The target was a winged helix-turn-helix domain-containing protein from Parabacteroides (possibly one domain of it): MFTVRIAINVKVLLIIHFETIYQSYNNTSMNKQIIGKNAGILWRFLNTDAHKKWQLAEVKKGTGLDDMELASAIGWLAREDKIQFELQHSSGKDKIAYVYLMLNVYF

The starting binder was this nanobody: QLQLVESGGGLVQAGGSLRLSCTASGSTAAMGWFRQGPGKEREFVAYISSDGDITYYADSVKGRFTISRDNAKNTLYLQMNSLKSEDTAVYYCAAKYFYRGDLSKVWGKGTRVTVSS

Predicted complex (target, then binder):
Amino acid sequence: MFTVRIAINVKVLLIIHFETIYQSYNNTSMNKQIIGKNAGILWRFLNTDAHKKWQLAEVKKGTGLDDMELASAIGWLAREDKIQFELQHSSGKDKIAYVYLMLNVYF
Amino acid sequence: QLQLVESGGGLVQAGGSLRLSCTASGSTAAMGWFRQGPGKEREFVAYISSDGDITYYADSVKGRFTISRDNAKNTLYLQMNSLKSEDTAVYYCAAKYFYRGDLSKVWGKGTRVTVSS
Repeated sequence: MFTVRIAINVKVLLIIHFETIYQSYNNTSMNKQIIGKNAGILWRFLNTDAHKKWQLAEVKKGTGLDDMELASAIGWLAREDKIQFELQHSSGKDKIAYVYLMLNVYF
Repeated sequence: QLQLVESGGGLVQAGGSLRLSCTASGSTAAMGWFRQGPGKEREFVAYISSDGDITYYADSVKGRFTISRDNAKNTLYLQMNSLKSEDTAVYYCAAKYFYRGDLSKVWGKGTRVTVSS
């Protein structure tokens, strides 16, 4: 009886712990939805001149995204093979200089 | 809402030249020309980027047609040289613009070009 009660309590604690991890994962997924929305804004902006290689400053001004929002949106689209970017070395750090569409034959 | 008005179409002899214009009611990003010949689907003719630095042409018009723009006048041009009977079509101006996170595409009513032999 005592041993069975301990085993049941451990199983319940594992379930509660697993649900806590799942909730933390879902909160991260909510942040990914915001990044995905911003990636959509970036995608539509780049398509205003689909053949253009854009300077990062132009993209920031045209989209209205801040540095964090823009960097995460670029990462999203690059992960999906929808854009390319070119880096520039400055003070031992890489910075994005240009962003442009891949396979941009559309008007 | 952005408006596009084409002009400069007409009747011209084969081998001749014609210049089309398209005036936008406001600033645009990329612009282009399309055409629809008798009994044909609308086809791409030429593209120009917002700053004018990048152009692209359909193979059927390369070397004969030149796209350009004057952003101070919100006007797009198509210079058509060495015209052929197969260039007979209604020519449409198209533009893209971006507003508050949205991409819009707009079209003009078109201007008719007839090339006689």

The site combined helical target residues (I41, R44, F45, N47, T48, G62, T63), the loop from D49 to K52, and the tail from V105 to F107. Numbering runs sequentially along each chain, without an antibody scheme. All structures and binding effects were computed rather than measured, and may be mistaken. Each mutant was built on and compared with the best design so far, called the reference.

## Mutant 1

Predicted binding after D to W at position 102 and K to M at position 105 was weaker. The old side chains had only grazed target R44 and F107, respectively, and the new ones packed against them. Losing two charges may have outweighed that extra packing, but neither replacement was tested alone. The starting design remained the reference.

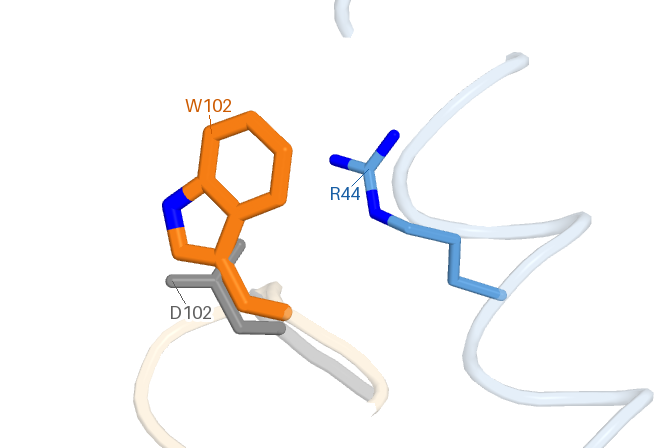
D to W at position 102 near target R44, with the old side chain gray, the new one orange and target residues blue. Only one of the repeated predictions is pictured each time, with dashes for its possible hydrogen bonds; the discussion ignores those that don't recur across predictions.

## Mutant 2

In this model, G to H at position 101 appeared to leave the binder better at binding the target. Histidine kept glycine's backbone hydrogen bond to target R44, while adding packing on target I41 and a hydrogen bond to the target T63 backbone. The ring probably helped by reaching two helical segments at once. This became the reference.

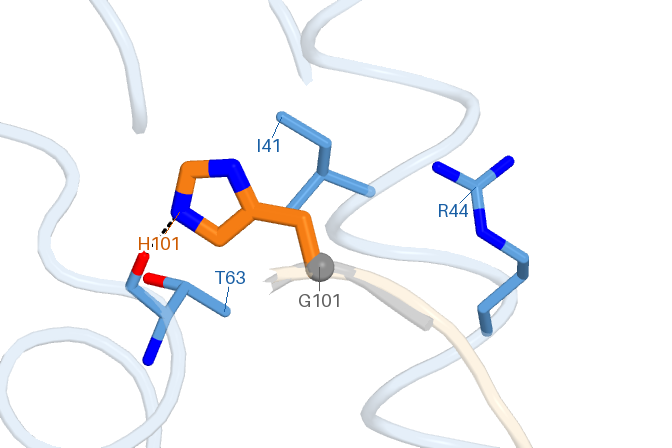
G to H at position 101, with target I41, R44 and T63.

## Mutant 3

S to K at position 50 yielded a far looser predicted binder and was dropped. Serine had hydrogen-bonded to target D49 through both backbone and side chain, whereas the mutant could not be placed reliably. Lysine's charge should suit aspartate, so its length may have been the obstacle.

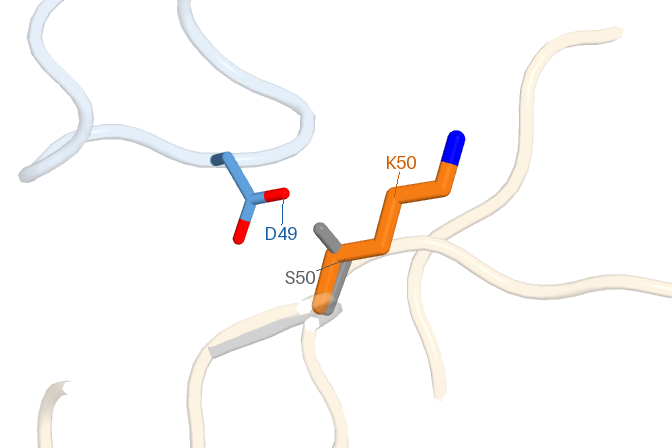
S to K at position 50, overlaid on the reference pose beside target D49.

## Mutant 4

With A to S at position 30 and D to Q at position 102, binding was predicted to be enhanced. S30 kept the backbone-to-backbone hydrogen bond with target T48, added another to that backbone, and rested against target D49. Q102 only brushed target R44, where D102 had formed a salt bridge in the reference. The new hydroxyl plausibly outweighed that loss, though the effects were not separated. Both replacements were carried forward.

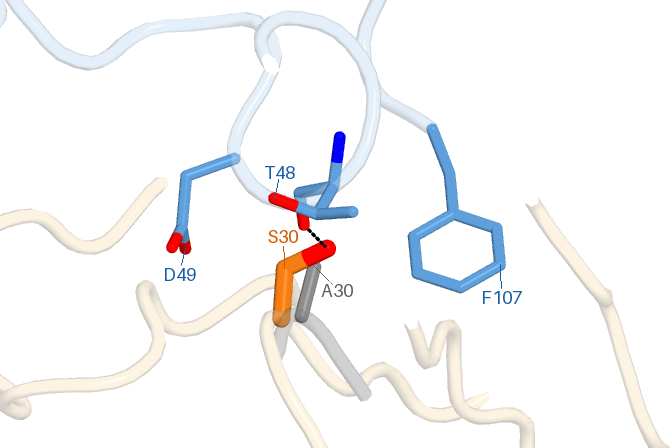
A to S at position 30, with target T48, D49 and F107.

## Mutant 5

Modelled binding after Y to R at position 47 and I to L at position 54 was stronger. Tyrosine had packed on target H51 and F107. Arginine still lay against H51 and hydrogen-bonded both to it and to the target Y106 backbone, as its long, donor-rich side chain allows. L54 touched target H51 and K52 more lightly than isoleucine had.

Elsewhere, binder K96 gained hydrogen bonds to target N47 and the F107 backbone, while binder Y56 left target H51. The richer polar network may explain the gain, and the pair entered the reference together.

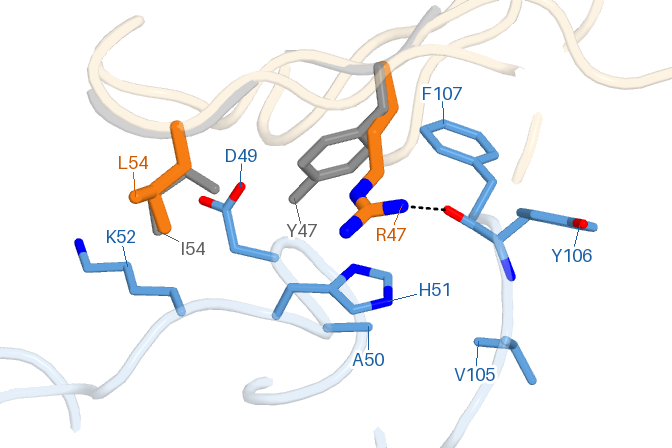
Y to R at position 47 and I to L at position 54, with target residues including H51, K52, Y106 and F107.

## Mutant 6

In the model, L to V at position 54 and F to L at position 98 left the binder worse at binding. V54 made no stable contact, while L98 still met target R44, F45 and T48. However, binder K96 and H101 lost their bonds to the target F107 and T63 backbones, respectively. The aromatic ring may have supported those neighbours. Neither replacement was kept.

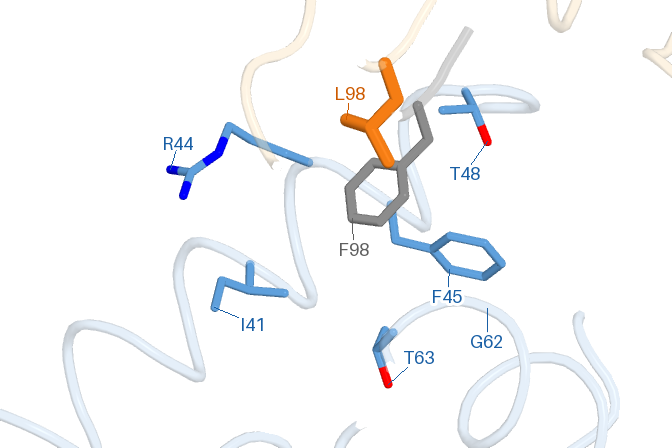
F to L at position 98, with target residues including R44, F45 and T48.

## Mutant 7

S to N at position 30 with R to Y at position 47 gave a much looser binder in the prediction, so the reference stood. No dependable pose emerged. The pair removed two side chains that had hydrogen-bonded to target backbone, at T48 and Y106, and either loss could have contributed.

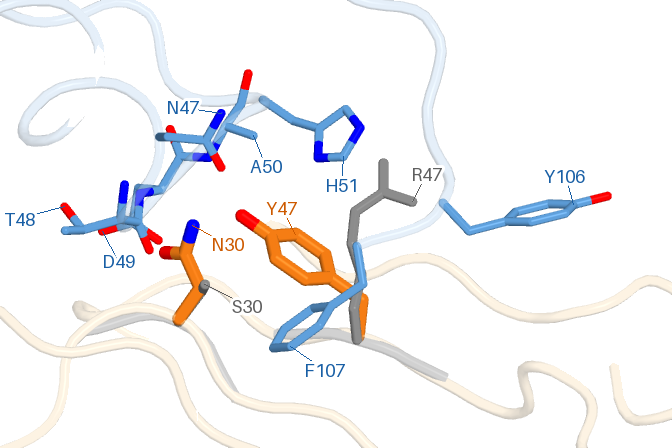
S to N at position 30 and R to Y at position 47, overlaid on the reference pose near target T48, D49, H51 and Y106.

## Mutant 8

With D to G at position 53, expected binding was sharply reduced, and the mutant was discarded. D53 had no steady target contact, yet the binder's placement became uncertain without it. Contacts did not explain this, although glycine might have loosened the loop carrying binder S50.

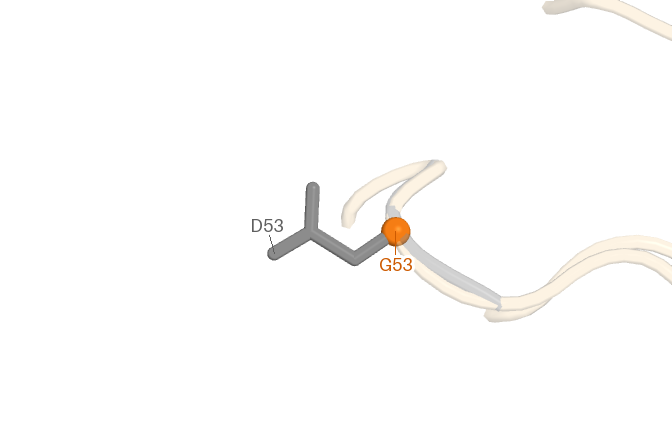
D to G at position 53, overlaid on the reference pose, with no target residue close enough to draw.

## Mutant 9

Computed binding after A to Y at position 29 and F to L at position 98 was weaker. Tyrosine found no partner beyond target T48, which alanine already touched, and L98 lost phenylalanine's contact with target R44. Binder K96 and H101 lost the same hydrogen bonds as in mutant 6, pointing to the shared leucine without proving it responsible. The reference was unchanged.

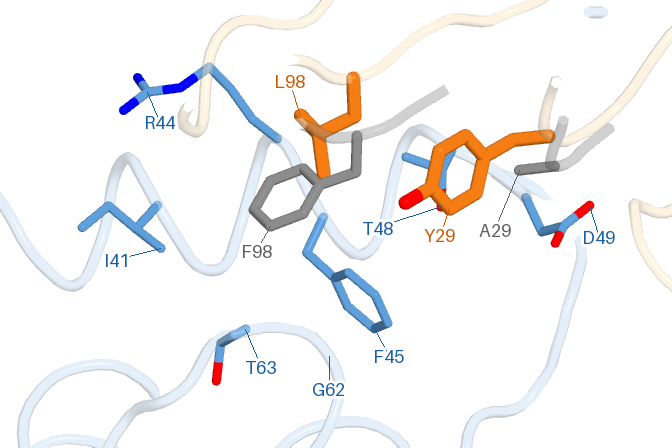
A to Y at position 29 and F to L at position 98, with target residues including R44, F45 and T48.

## Mutant 10

M to V at position 31 appeared to leave the modelled binder far worse at binding, and was rejected. Both residues only skimmed target F107, but binder S30 lost its side-chain bond to target T48, and binder K96 lost one to target N47. Binder Y56 also came away from target Y106. A shorter, branched residue may have shifted the surrounding binding surface.

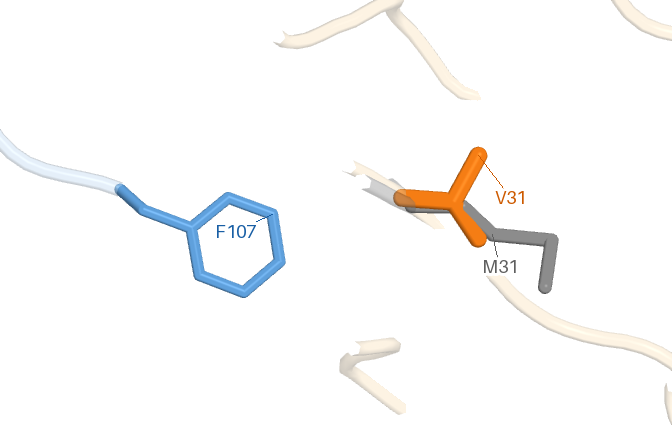
M to V at position 31, with target F107.

## Mutant 11

H to G at position 101 with L to I at position 103 yielded a far looser predicted binder, and neither was retained. The complex had no reliable arrangement. Glycine undid an earlier gain, while isoleucine's different branching may have disturbed leucine's fit against target R44, N47 and T48.

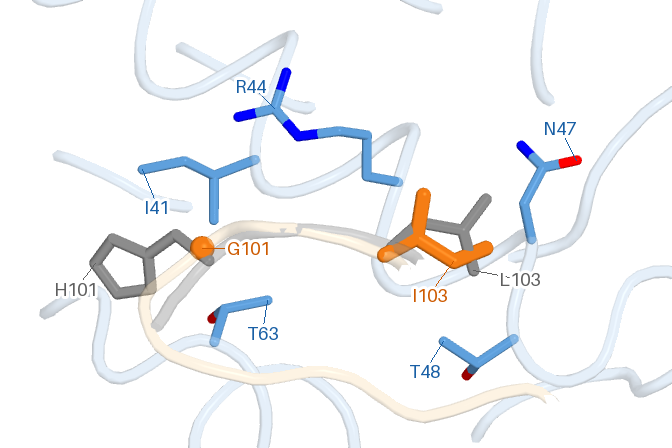
H to G at position 101 and L to I at position 103, with target I41, R44, N47, T48 and T63.

## Mutant 12

With M to T at position 31 and L to T at position 54, predicted binding was reduced, leaving the reference in place. T31 still grazed target F107, and T54 lost leucine's light contacts with target H51 and K52. Binder K96 lost a bond to target N47, as with V31, again suggesting an indirect role for methionine.

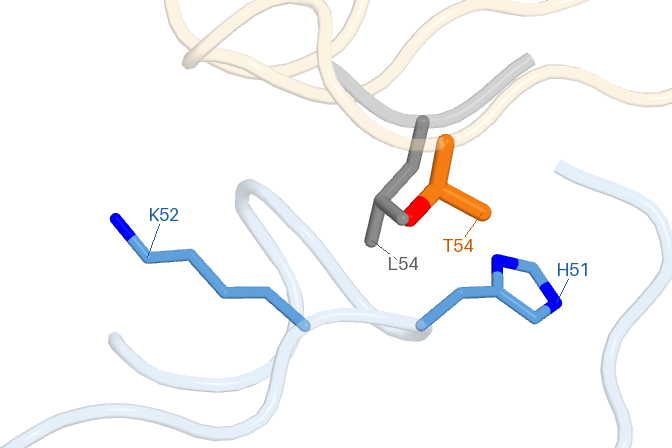
L to T at position 54, with target H51 and K52.

## Mutant 13

Binding after S to R at position 49 was predicted to be much weaker. Serine had made only slight contact with target D49, and the arginine mutant had no convincing pose. Limited room probably mattered more than complementary charge. Serine stayed.

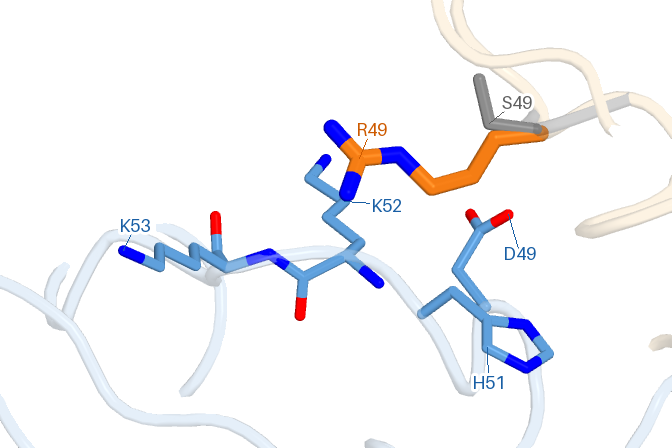
S to R at position 49, overlaid on the reference pose with target D49, H51, K52 and K53.

## Mutant 14

In this model, S to H at position 49 and S to K at position 50 made the binder far worse at binding, and both were dropped. Two small residues beside target D49 had become bulky, and the pose was unresolved. K50 had already done similar damage alone, so this revealed little about histidine.

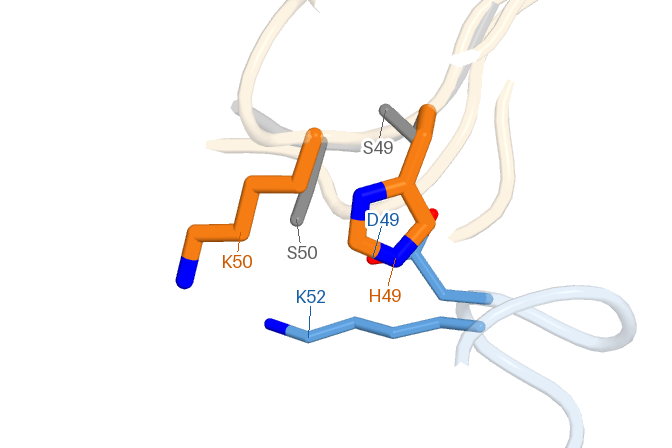
S to H at position 49 and S to K at position 50, overlaid on the reference pose with target D49 and K52.

## Mutant 15

S to Y at position 104 yielded a tighter predicted binder, which became the reference. Neither residue touched the target consistently, so contacts offered no explanation. Tyrosine might have steadied the loop presenting binder H101 and L103.

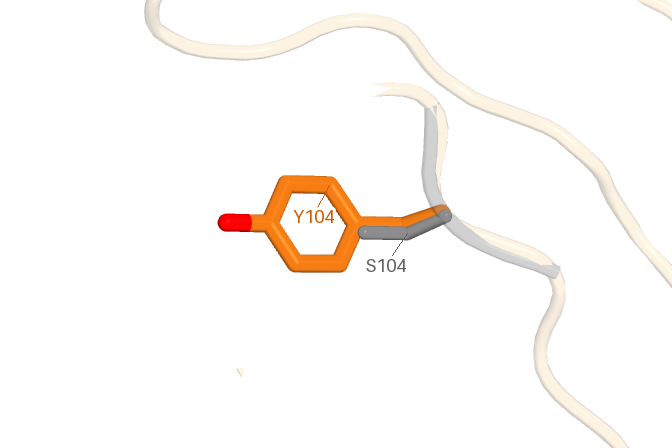
S to Y at position 104, with no target residue close enough to draw.

## Mutant 16

With S to F at position 30, modelled binding was greatly reduced. Phenylalanine kept the backbone bond to target T48 and reached target Y106 and F107, but gave up the hydroxyl's bond and the packing on target D49. Binder R47 and K96 also lost their bonds to the target tail's backbone. The new packing apparently could not repay those losses, and serine was retained.

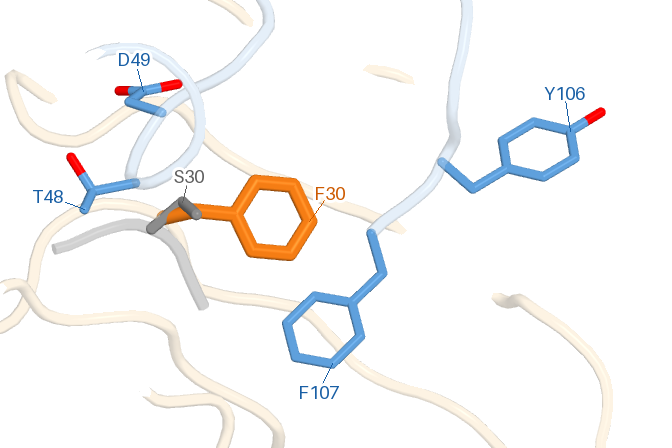
S to F at position 30, with target T48, D49, Y106 and F107.

## Mutant 17

Computed binding after S to N at position 50 and Y to W at position 56 was far weaker, so neither was kept. S50 had bonded to target D49 and Y56 had leaned on target Y106, but the mutant gave no trustworthy pose. Either larger side chain could have crowded the interface.

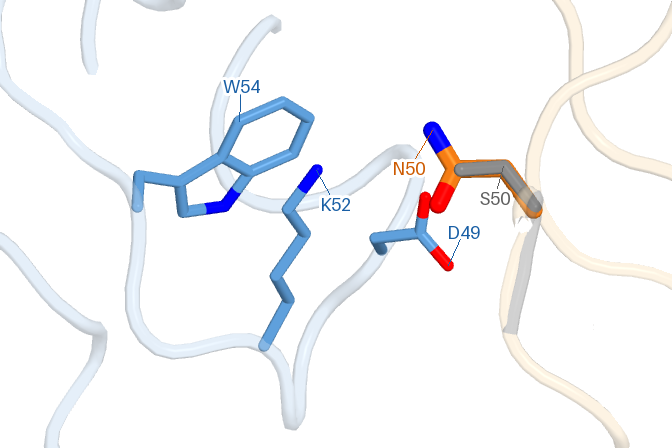
S to N at position 50, overlaid on the reference pose with target D49, K52 and W54.

## The final design and what the predictions favored

Mutant 15 was the overall best, with far better predicted binding than the start and a confidently modelled interface: QLQLVESGGGLVQAGGSLRLSCTASGSTASMGWFRQGPGKEREFVARISSDGDLTYYADSVKGRFTISRDNAKNTLYLQMNSLKSEDTAVYYCAAKYFYRHQLYKVWGKGTRVTVSS

Its new residues were S30, R47, L54, H101, Q102 and Y104.

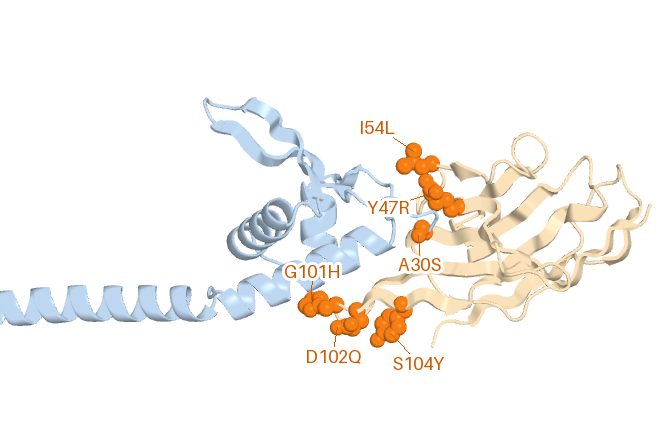
The final complex, with the target pale blue, the binder pale orange and side chains that differ from the start as orange spheres.

The predictions favored small hydroxyl residues at binder positions 30 and 50, hydrogen-bonding to target T48 and D49. They favored long donors at positions 47 and 96, where arginine and lysine reached target H51, N47 and the tail's backbone. Against the target's helices, they favored an aromatic F98, an aliphatic L103 and an H101 that could both pack and hydrogen-bond. Binder F34, F44, Y56 and A94 supplied largely nonpolar surfaces for target Y106 and F107.

They also favored keeping binder M31, D53 and Y104, despite little or no direct contact. The changes to avoid were bulky residues at binder positions 30, 49 and 50, even positive ones near target D49, and extra hydrophobic packing that came at the cost of hydrogen bonds to the target's backbone.